# Designing a minibinder for a DUF3194 protein

The target is a DUF3194 domain-containing protein from unclassified Candidatus Bathyarchaeota, possibly one domain of a longer chain.

Target sequence: MKVSEREYSKLNRSPTEQELETVCASAEDAARNIIFKKFDPKQITDLDITIEAYGDKPLTLIVDISICPRNSNSDLTKLIDVACNEALRAADMKMKELKIA

The starting site is an exposed strand edge, target L47 to G55, and a neighbouring surface from E17 to E28. The 88-residue binder pairs its strand 4 with that edge, while its V51 and L53 rest against target L20, E21, C24 and A25.

Starting binder: MRLLAEEERLEERVVALRWDLRDDDGRVESLPFGFLFVSVRRGADGRPRRVRLRAVEPQFAVESPAEAEEAEREARRRVAEQRRRFLQ

Co-folded model of the target and the binder:
């Protein structure tokens, strides 16, 4: 399990609810894609990806990933770190695309 | 004075998650593999204060519409338990 966060202290404007959902969805999709490059869906018994966006000045984005592989006790720390970083990178890109940041 | 006003607008919805698998021939297959729960908590001014997305994978492979319905029910139960923690 890993919790990563990013703060946005200087936004061009306040995002709407739909824009925050879109940003969070982009982050979740990026994390999910990283994980499923490593694992076939049937190799995972439990995958929980939580993306939270809260606050205003600053806006805080939190990424929380928890994985339970079916047949592996391998160290997943590096995979989770990569997935969290890609989630944050995707969020940054979507924020810029929407002209919020 | 009531702090609860900011919590009156907790809204949740569920979206089925799909991904596209590309085989060696370039064909794309779109399969359901999980559910996305979106929660929004609004302040008294109607602006979002917190948006949470949670992706939940089913505990079993989904191979039919009936299994998809069962997987959605299971995912809703799991999220409902954690919603209680979110509100605390």
């Amino acid at each position: 399990m890993k919790v990563s966060e990013r703060e946005y202290s200087k936004l061009n404007r306040s995002p709407t609810e739909q824009e925050l959902e879109t940003v969070c969805a982009s982050a979740e999709d990026a994390a999910r894609n990283i994980i499923f490059k490593k694992f076939d869906p049937k190799q995972i018994t439990d995958l929980d990806i939580t993306i939270e966006a809260y606050g205003d000045k600053p806006l805080t984005l939190i990424v929380d990933i928890s994985i339970c592989p079916r047949n592996s006790n391998s160290d997943l720390t590096k995979l989770i770190d990569v997935a969290c970083n890609e989630a944050l990178r995707a969020a940054d890109m979507k924020m810029k695309e929407l002209k919020i940041a | 004075m009531r702090l609860l006003a900011e919590e009156e607008r907790l809204e949740e919805r569920v979206v089925a998650l799909r991904w596209d698998l590309r085989d060696d021939d370039g064909r794309v297959e779109s399969l359901p593999f999980g559910f996305l729960f979106v929660s929004v908590r609004r302040g008294a001014d109607g602006r979002p204060r917190r948006v949470r997305l949670r992706a939940v994978e089913p505990q079993f492979a989904v191979e039919s519409p009936a299994e998809a319905e069962e997987a959605e029910r299971e995912a809703r139960r799991r999220v409902a338990e954690q919603r209680r923690r979110f509100l605390q």

Every structure and outcome here is computed, and none comes from a binding experiment. Each variant is built from, and compared with, the best design so far, called the current lead. Edited positions always belong to the binder.

## Strand 4 and the supporting strands

What follows from W to L at position 19, R to N at position 52 and A to V at position 55?

Prediction: The calculation disfavors this variant, and the start remains the current lead. Binder W19 only grazes target P41, but R52 forms a salt bridge with target E52, and A55 touches target E28 and hydrogen-bonds to the I49 backbone. The variant has no reliable pose. Losing the charge pair may matter, though the edits cannot be separated.

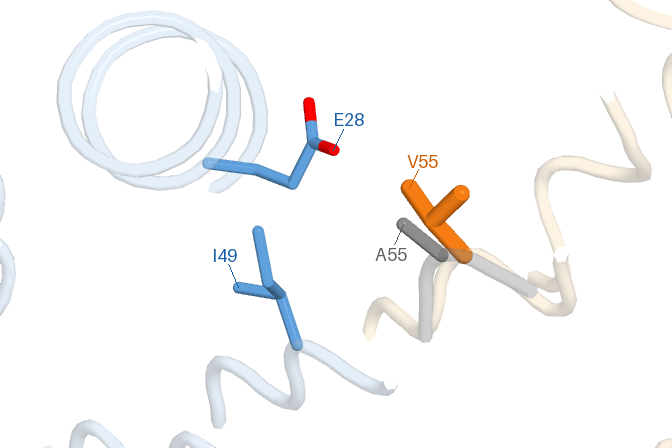
A to V at position 55 is shown with target E28 and I49, with the old side chain gray, the new one orange and target residues blue. Throughout, dashed lines are the polar contacts of just the one model drawn; some don't hold up in repeat predictions, and the text doesn't count them.

How does P to E at position 58, in strand 4, fare?

Prediction: It is predicted to strengthen binding and enters the current lead. The proline scarcely reaches target T45, and the glutamate sits near the like-charged target D46, so local contacts do not explain the gain. Elsewhere, binder E29 gains a salt bridge with target K42, and binder V56 meets target D48. Removing proline may let the strand pair more regularly.

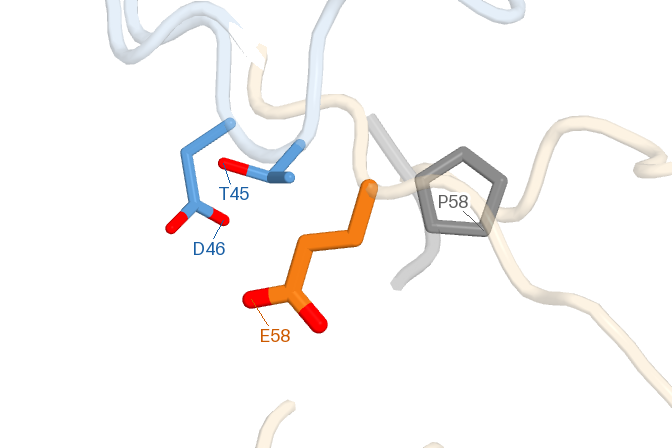
P to E at position 58 appears with target T45 and D46.

What about E to G at position 7, A to E at position 55 and E to V at position 57?

Prediction: Together they are predicted to weaken binding and are dropped. Binder E7 has no lasting contact, A55 lies against target E28, and E57 makes a salt bridge with target R32 and a backbone bond with L47. No dependable pose emerges afterward. Plausibly, one edit crowds two acids together while another removes a charge pair.

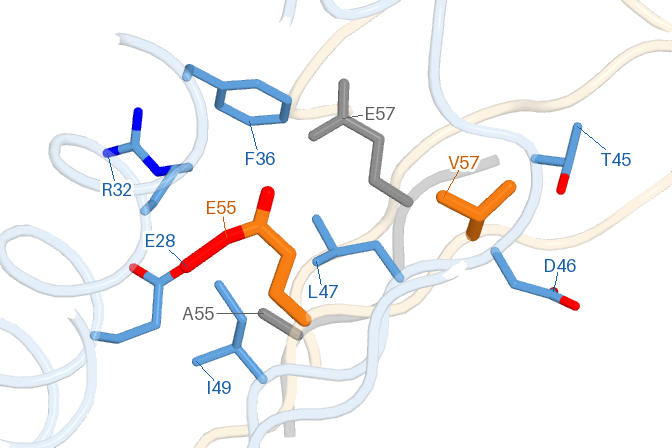
A to E at position 55 and E to V at position 57 are drawn with target residues including E28, R32, L47 and I49.

Does L to I at position 10, in strand 1, matter?

Prediction: This edit is disfavored by the calculation and is left out. Neither side chain touches the target steadily, yet the bridge from binder E29 to target K42 disappears. Any effect is presumably indirect.

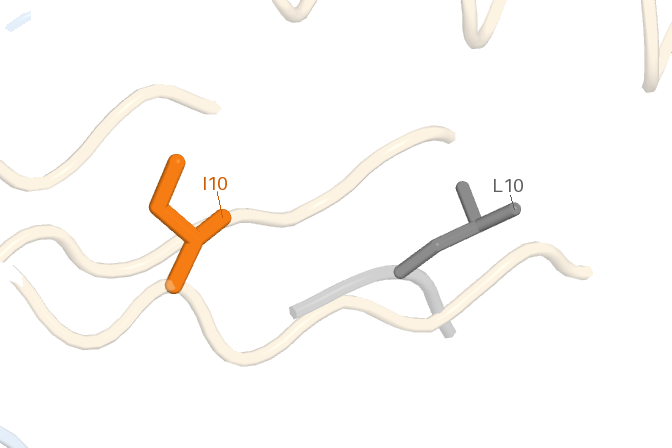
L to I at position 10 is overlaid on the new pose, with no target residue near enough to draw.

## The binder around positions 32 and 59

What does Q to T at position 59 do?

Prediction: Predicted binding is essentially unchanged, so the current lead keeps glutamine. Both residues form a backbone bond with target T45. Threonine gives up packing against target P41 for hydrogen bonds to R70 and the I44 backbone, apparently an even trade.

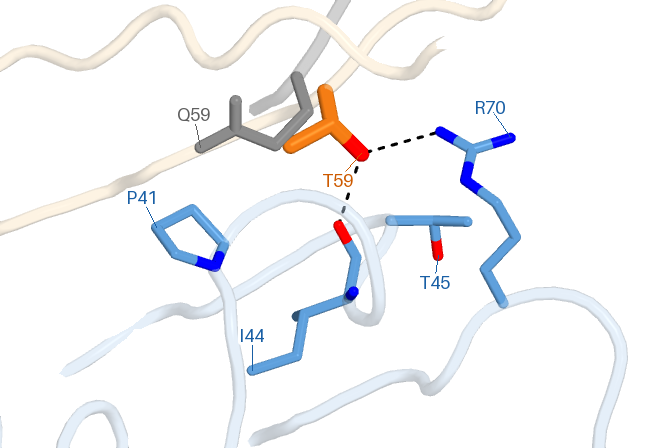
Q to T at position 59 is shown with target P41, I44, T45 and R70.

How does the calculation treat P to R at position 32, in strand 3?

Prediction: The edit is favored and carried forward. Proline makes no persistent contact, whereas arginine lies against target P41 and hydrogen-bonds to the backbones of P41 and I44. Its length and hydrogen-bond donors probably suit these carbonyls. Target E21 also switches its salt bridge from binder R9 to R13.

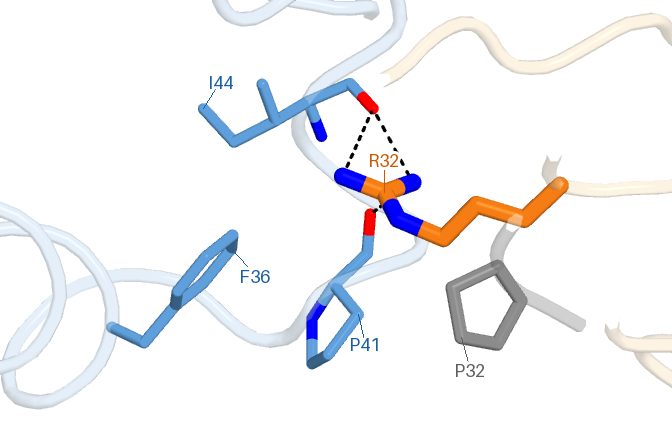
P to R at position 32 appears with target F36, P41 and I44.

What happens with V to R at position 15, E to L at position 58 and Q to T at position 59?

Prediction: The combination is predicted to strengthen binding and becomes the current lead. Loop position 15 stays out of contact. Binder E58 barely reaches target T45 and D46, but L58 packs against target P58 and T60. Binder Q59 pairs with target T45, whereas T59 pairs with target L59 and touches L11.

The binder has moved: strand 4 now follows target L59 to I67, and binder R32 leaves P41 and I44. A nonpolar residue at 58 plausibly suits this surface, but no edit can claim the gain alone. Threonine by itself makes no difference in the earlier background.

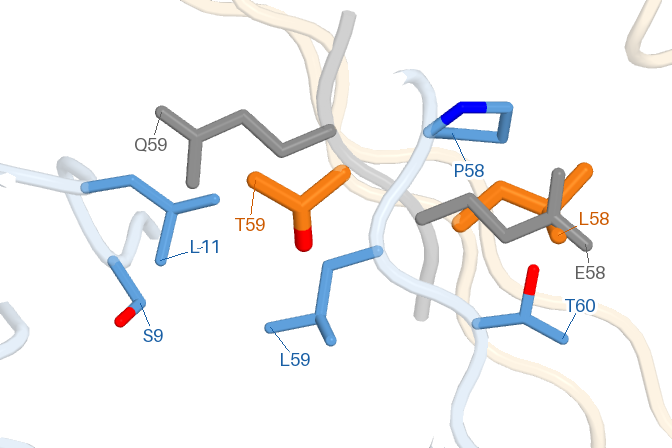
E to L at position 58 and Q to T at position 59 are overlaid on the new pose with target S9, L11, P58, L59 and T60.

What is the effect of T to E at position 59?

Prediction: Binding is predicted to weaken, and threonine stays. The contacts with target L11 and L59 give way to the earlier pairing with T45, plus a salt bridge to target R70. A charged side chain may suit L11 poorly, and the new bridge does not appear to compensate.

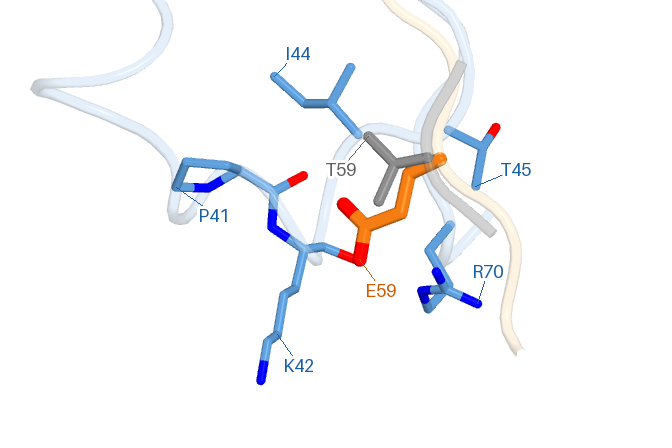
T to E at position 59 is overlaid on the new pose with target P41, K42, I44, T45 and R70.

## Along the paired strand

How does V to L at position 51 compare?

Prediction: The calculation has no clear preference, and valine is retained. Despite a shift in pose, both residues keep a backbone bond with target I67 and touch L76. Leucine exchanges target I80 for T77 and added packing on I67, suggesting that this patch accepts either aliphatic side chain.

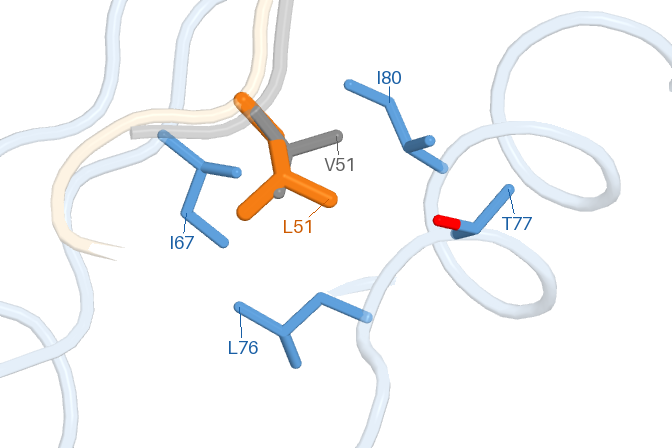
V to L at position 51 is drawn with target I67, L76, T77 and I80.

And F to E at position 60?

Prediction: It is disfavored by the calculation and discarded. The phenylalanine rests on target P58, while the glutamate only brushes target R70 in a shifted pose. Packing between the two rings probably helps hold this end of the strand.

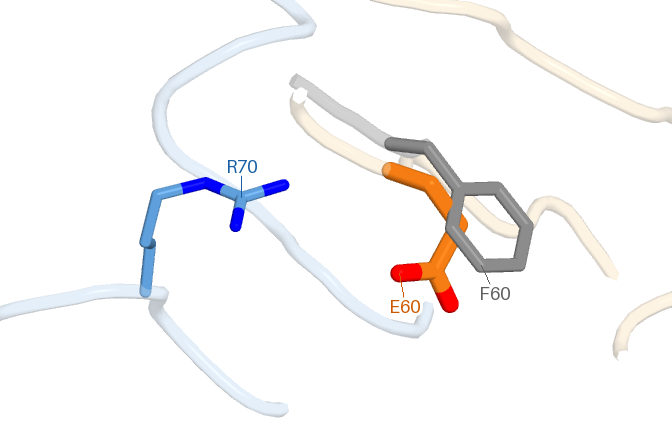
F to E at position 60 is overlaid on the new pose beside target R70.

What comes of R to K at position 54?

Prediction: Computed binding stays about level, and the current lead keeps arginine. Binder R54 packs against target I62 and forms a salt bridge with D64. With lysine, the binder shifts and bridges to target D48, on the original strand. Each base finds an aspartate, which may explain the tie.

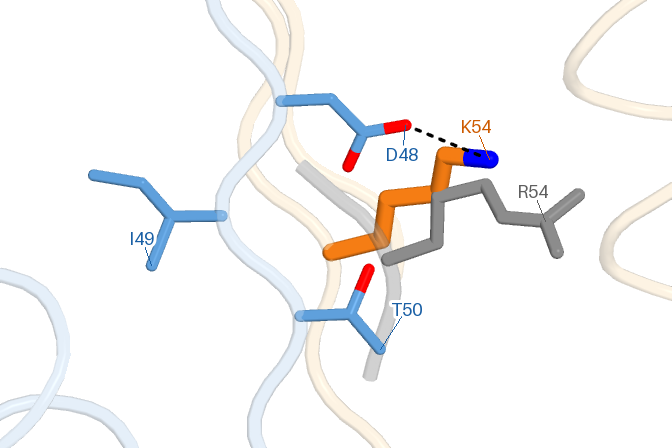
R to K at position 54 is overlaid on the new pose with target D48, I49 and T50.

What results from P to Y at position 48, R to K at position 50 and R to N at position 54?

Prediction: The set is predicted to weaken binding sharply and is not kept. Binder P48, in a loop, only skims target P69, S72 and N73. Binder R50 bridges to target D46, hydrogen-bonds to S66 and touches C68, while R54 bridges to D64. The variant cannot be placed reliably. Disturbing both arginines is a likely cause, though the tyrosine may contribute.

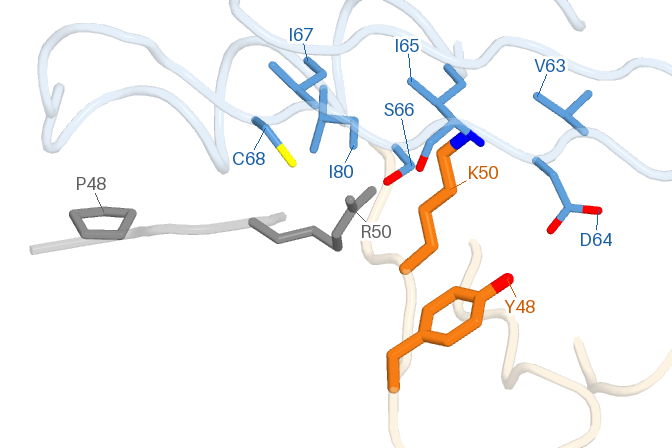
P to Y at position 48 and R to K at position 50 are laid onto the earlier pose, with target V63 through C68 and I80.

How do E to D at position 11, A to G at position 55 and F to Y at position 60 fare?

Prediction: The calculation strongly disfavors them, and the current lead stands. Loop position 11 has no stable contact either way. As the pose shifts, position 55 loses its backbone bond with target V63, and position 60 loses target P58. Glycine's flexibility could loosen the strand, but its share is not isolated.

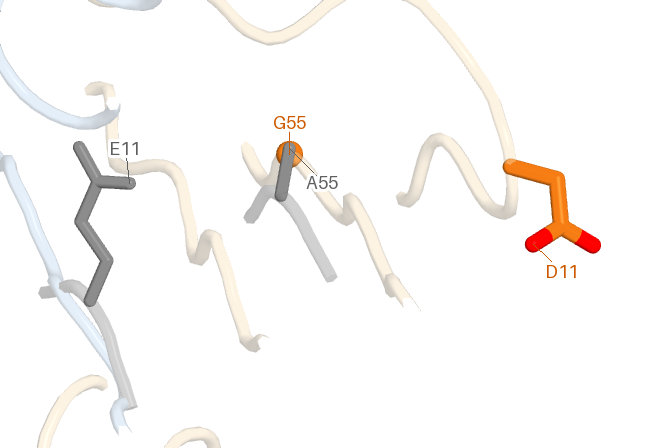
E to D at position 11 and A to G at position 55 are overlaid on the new pose, with no target residue within drawing range.

## Strand 4 and the binder's loops

What about R to N at position 13, L to Y at position 53 and L to H at position 58?

Prediction: Little change in binding is predicted, and none is adopted. Loop position 13 remains out of contact. Binder L53 pairs with target I65 and packs against I80 and C84. Y53 instead occupies the starting site, pairing with target I51, touching E21, C24 and A25, and hydrogen-bonding to E28. Position 58 trades target P58 and T60 for a hydrogen bond to D46. These more polar side chains seem to suit the original surface.

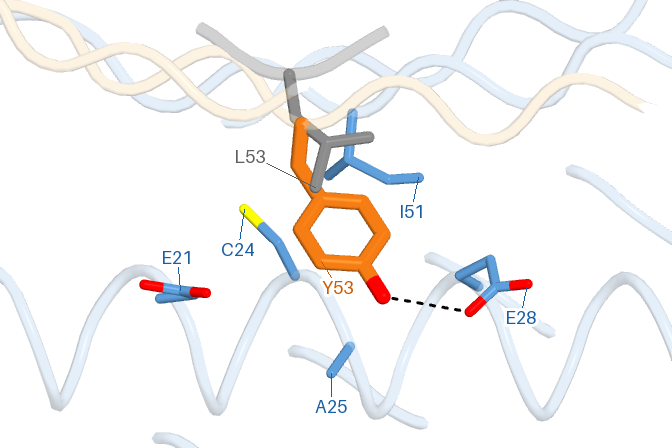
L to Y at position 53 is overlaid on the new pose with target E21, C24, A25, E28 and I51.

What follows from V to T at position 40, A to P at position 44 and E to H at position 57?

Prediction: This variant is favored by the calculation and takes over as the current lead. Position 40, in strand 3, still just grazes target T77, and loop position 44 touches nothing steadily. Histidine keeps the glutamate's backbone bond with target L61 and packing on L88, and adds Y8. The pose adjusts, and binder R47 hydrogen-bonds to target N73. A ring may fit between Y8 and L88 better than an acid, although the other edits could contribute.

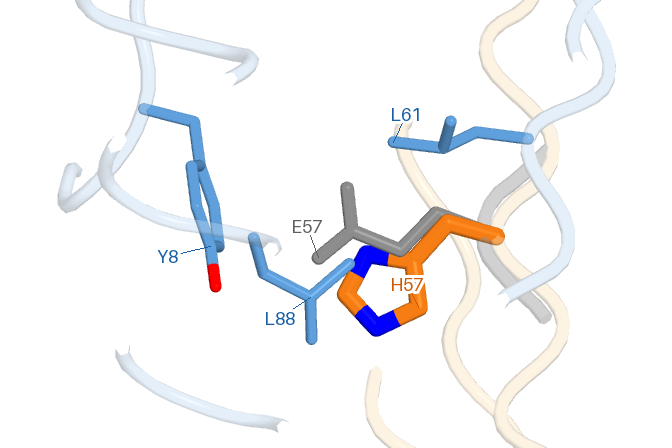
E to H at position 57 appears with target Y8, L61 and L88.

How does the design respond to W to Y at position 19, V to W at position 51 and R to W at position 52?

Prediction: Binding is predicted to weaken greatly, so these edits are dropped. Position 19 loses target Y8. Position 51 leaves target I67, L76 and I80 for L20, E21, C24 and A53, in a different pose. Position 52, previously only brushing target I65, S66 and I80, now touches E52. Tryptophan may be too large for a patch that accepts valine or leucine, though that edit is not tested alone.

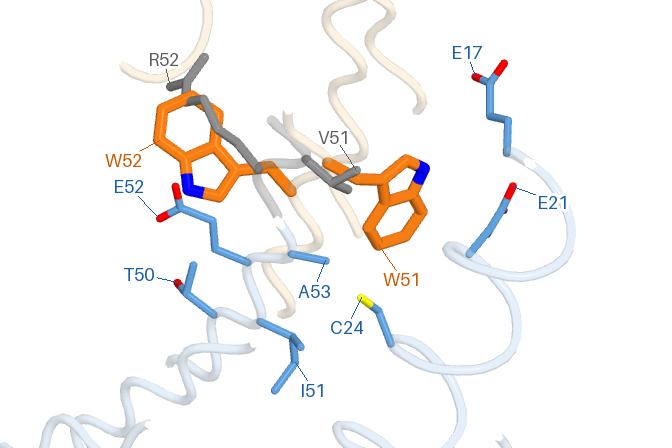
V to W at position 51 and R to W at position 52 are overlaid on the new pose with target residues including E21, C24, E52 and A53.

## What the target asks of a binder

The best design carries R15, R32, T40, P44, H57, L58 and T59. The calculation favors it far above the start and models its interface with confidence.

Final binder: MRLLAEEERLEERVRALRWDLRDDDGRVESLRFGFLFVSTRRGPDGRPRRVRLRAVHLTFAVESPAEAEEAEREARRRVAEQRRRFLQ

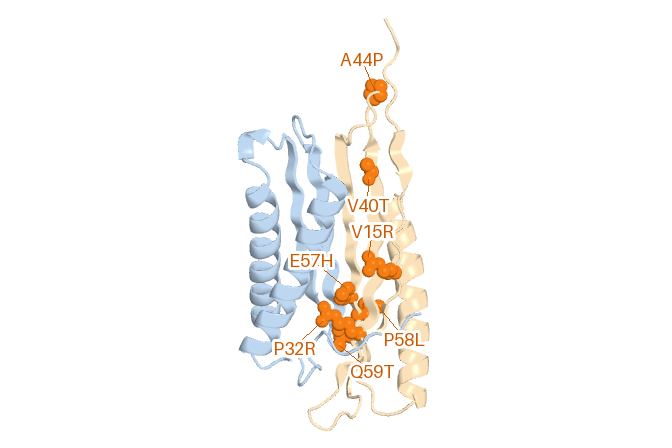
The final complex has the target pale blue, the binder pale orange and side chains differing from the start as orange spheres.

The predictions favor a strand whose positions 51, 53, 55, 57 and 59 pair with the backbones of target I67, I65, V63, L61 and L59. In this pose, aliphatic residues at 51 and 53 cover target L76, I80 and C84, alanine sits at 55, histidine at 57 meets Y8 and L88, and threonine at 59 meets L11. Nonpolar L58 and F60 cover target P58.

Positive side chains complement the target's acids: binder R50 reaches D46, R54 reaches D64, and R32 now reaches D92. Binder W19 and L21 pack against target Y8, and binder E29 pairs with target K10.

The predictions argue against glutamate at 59 or 60, and against proline at 32 or 58 in the starting pose. With less certainty, since the edits come in groups, they discourage replacing A55, changing R50 and R54 together, or placing tryptophans at 51 and 52. Even a conservative edit can move the modelled binder between target strands, so each one calls for a fresh look at the pose.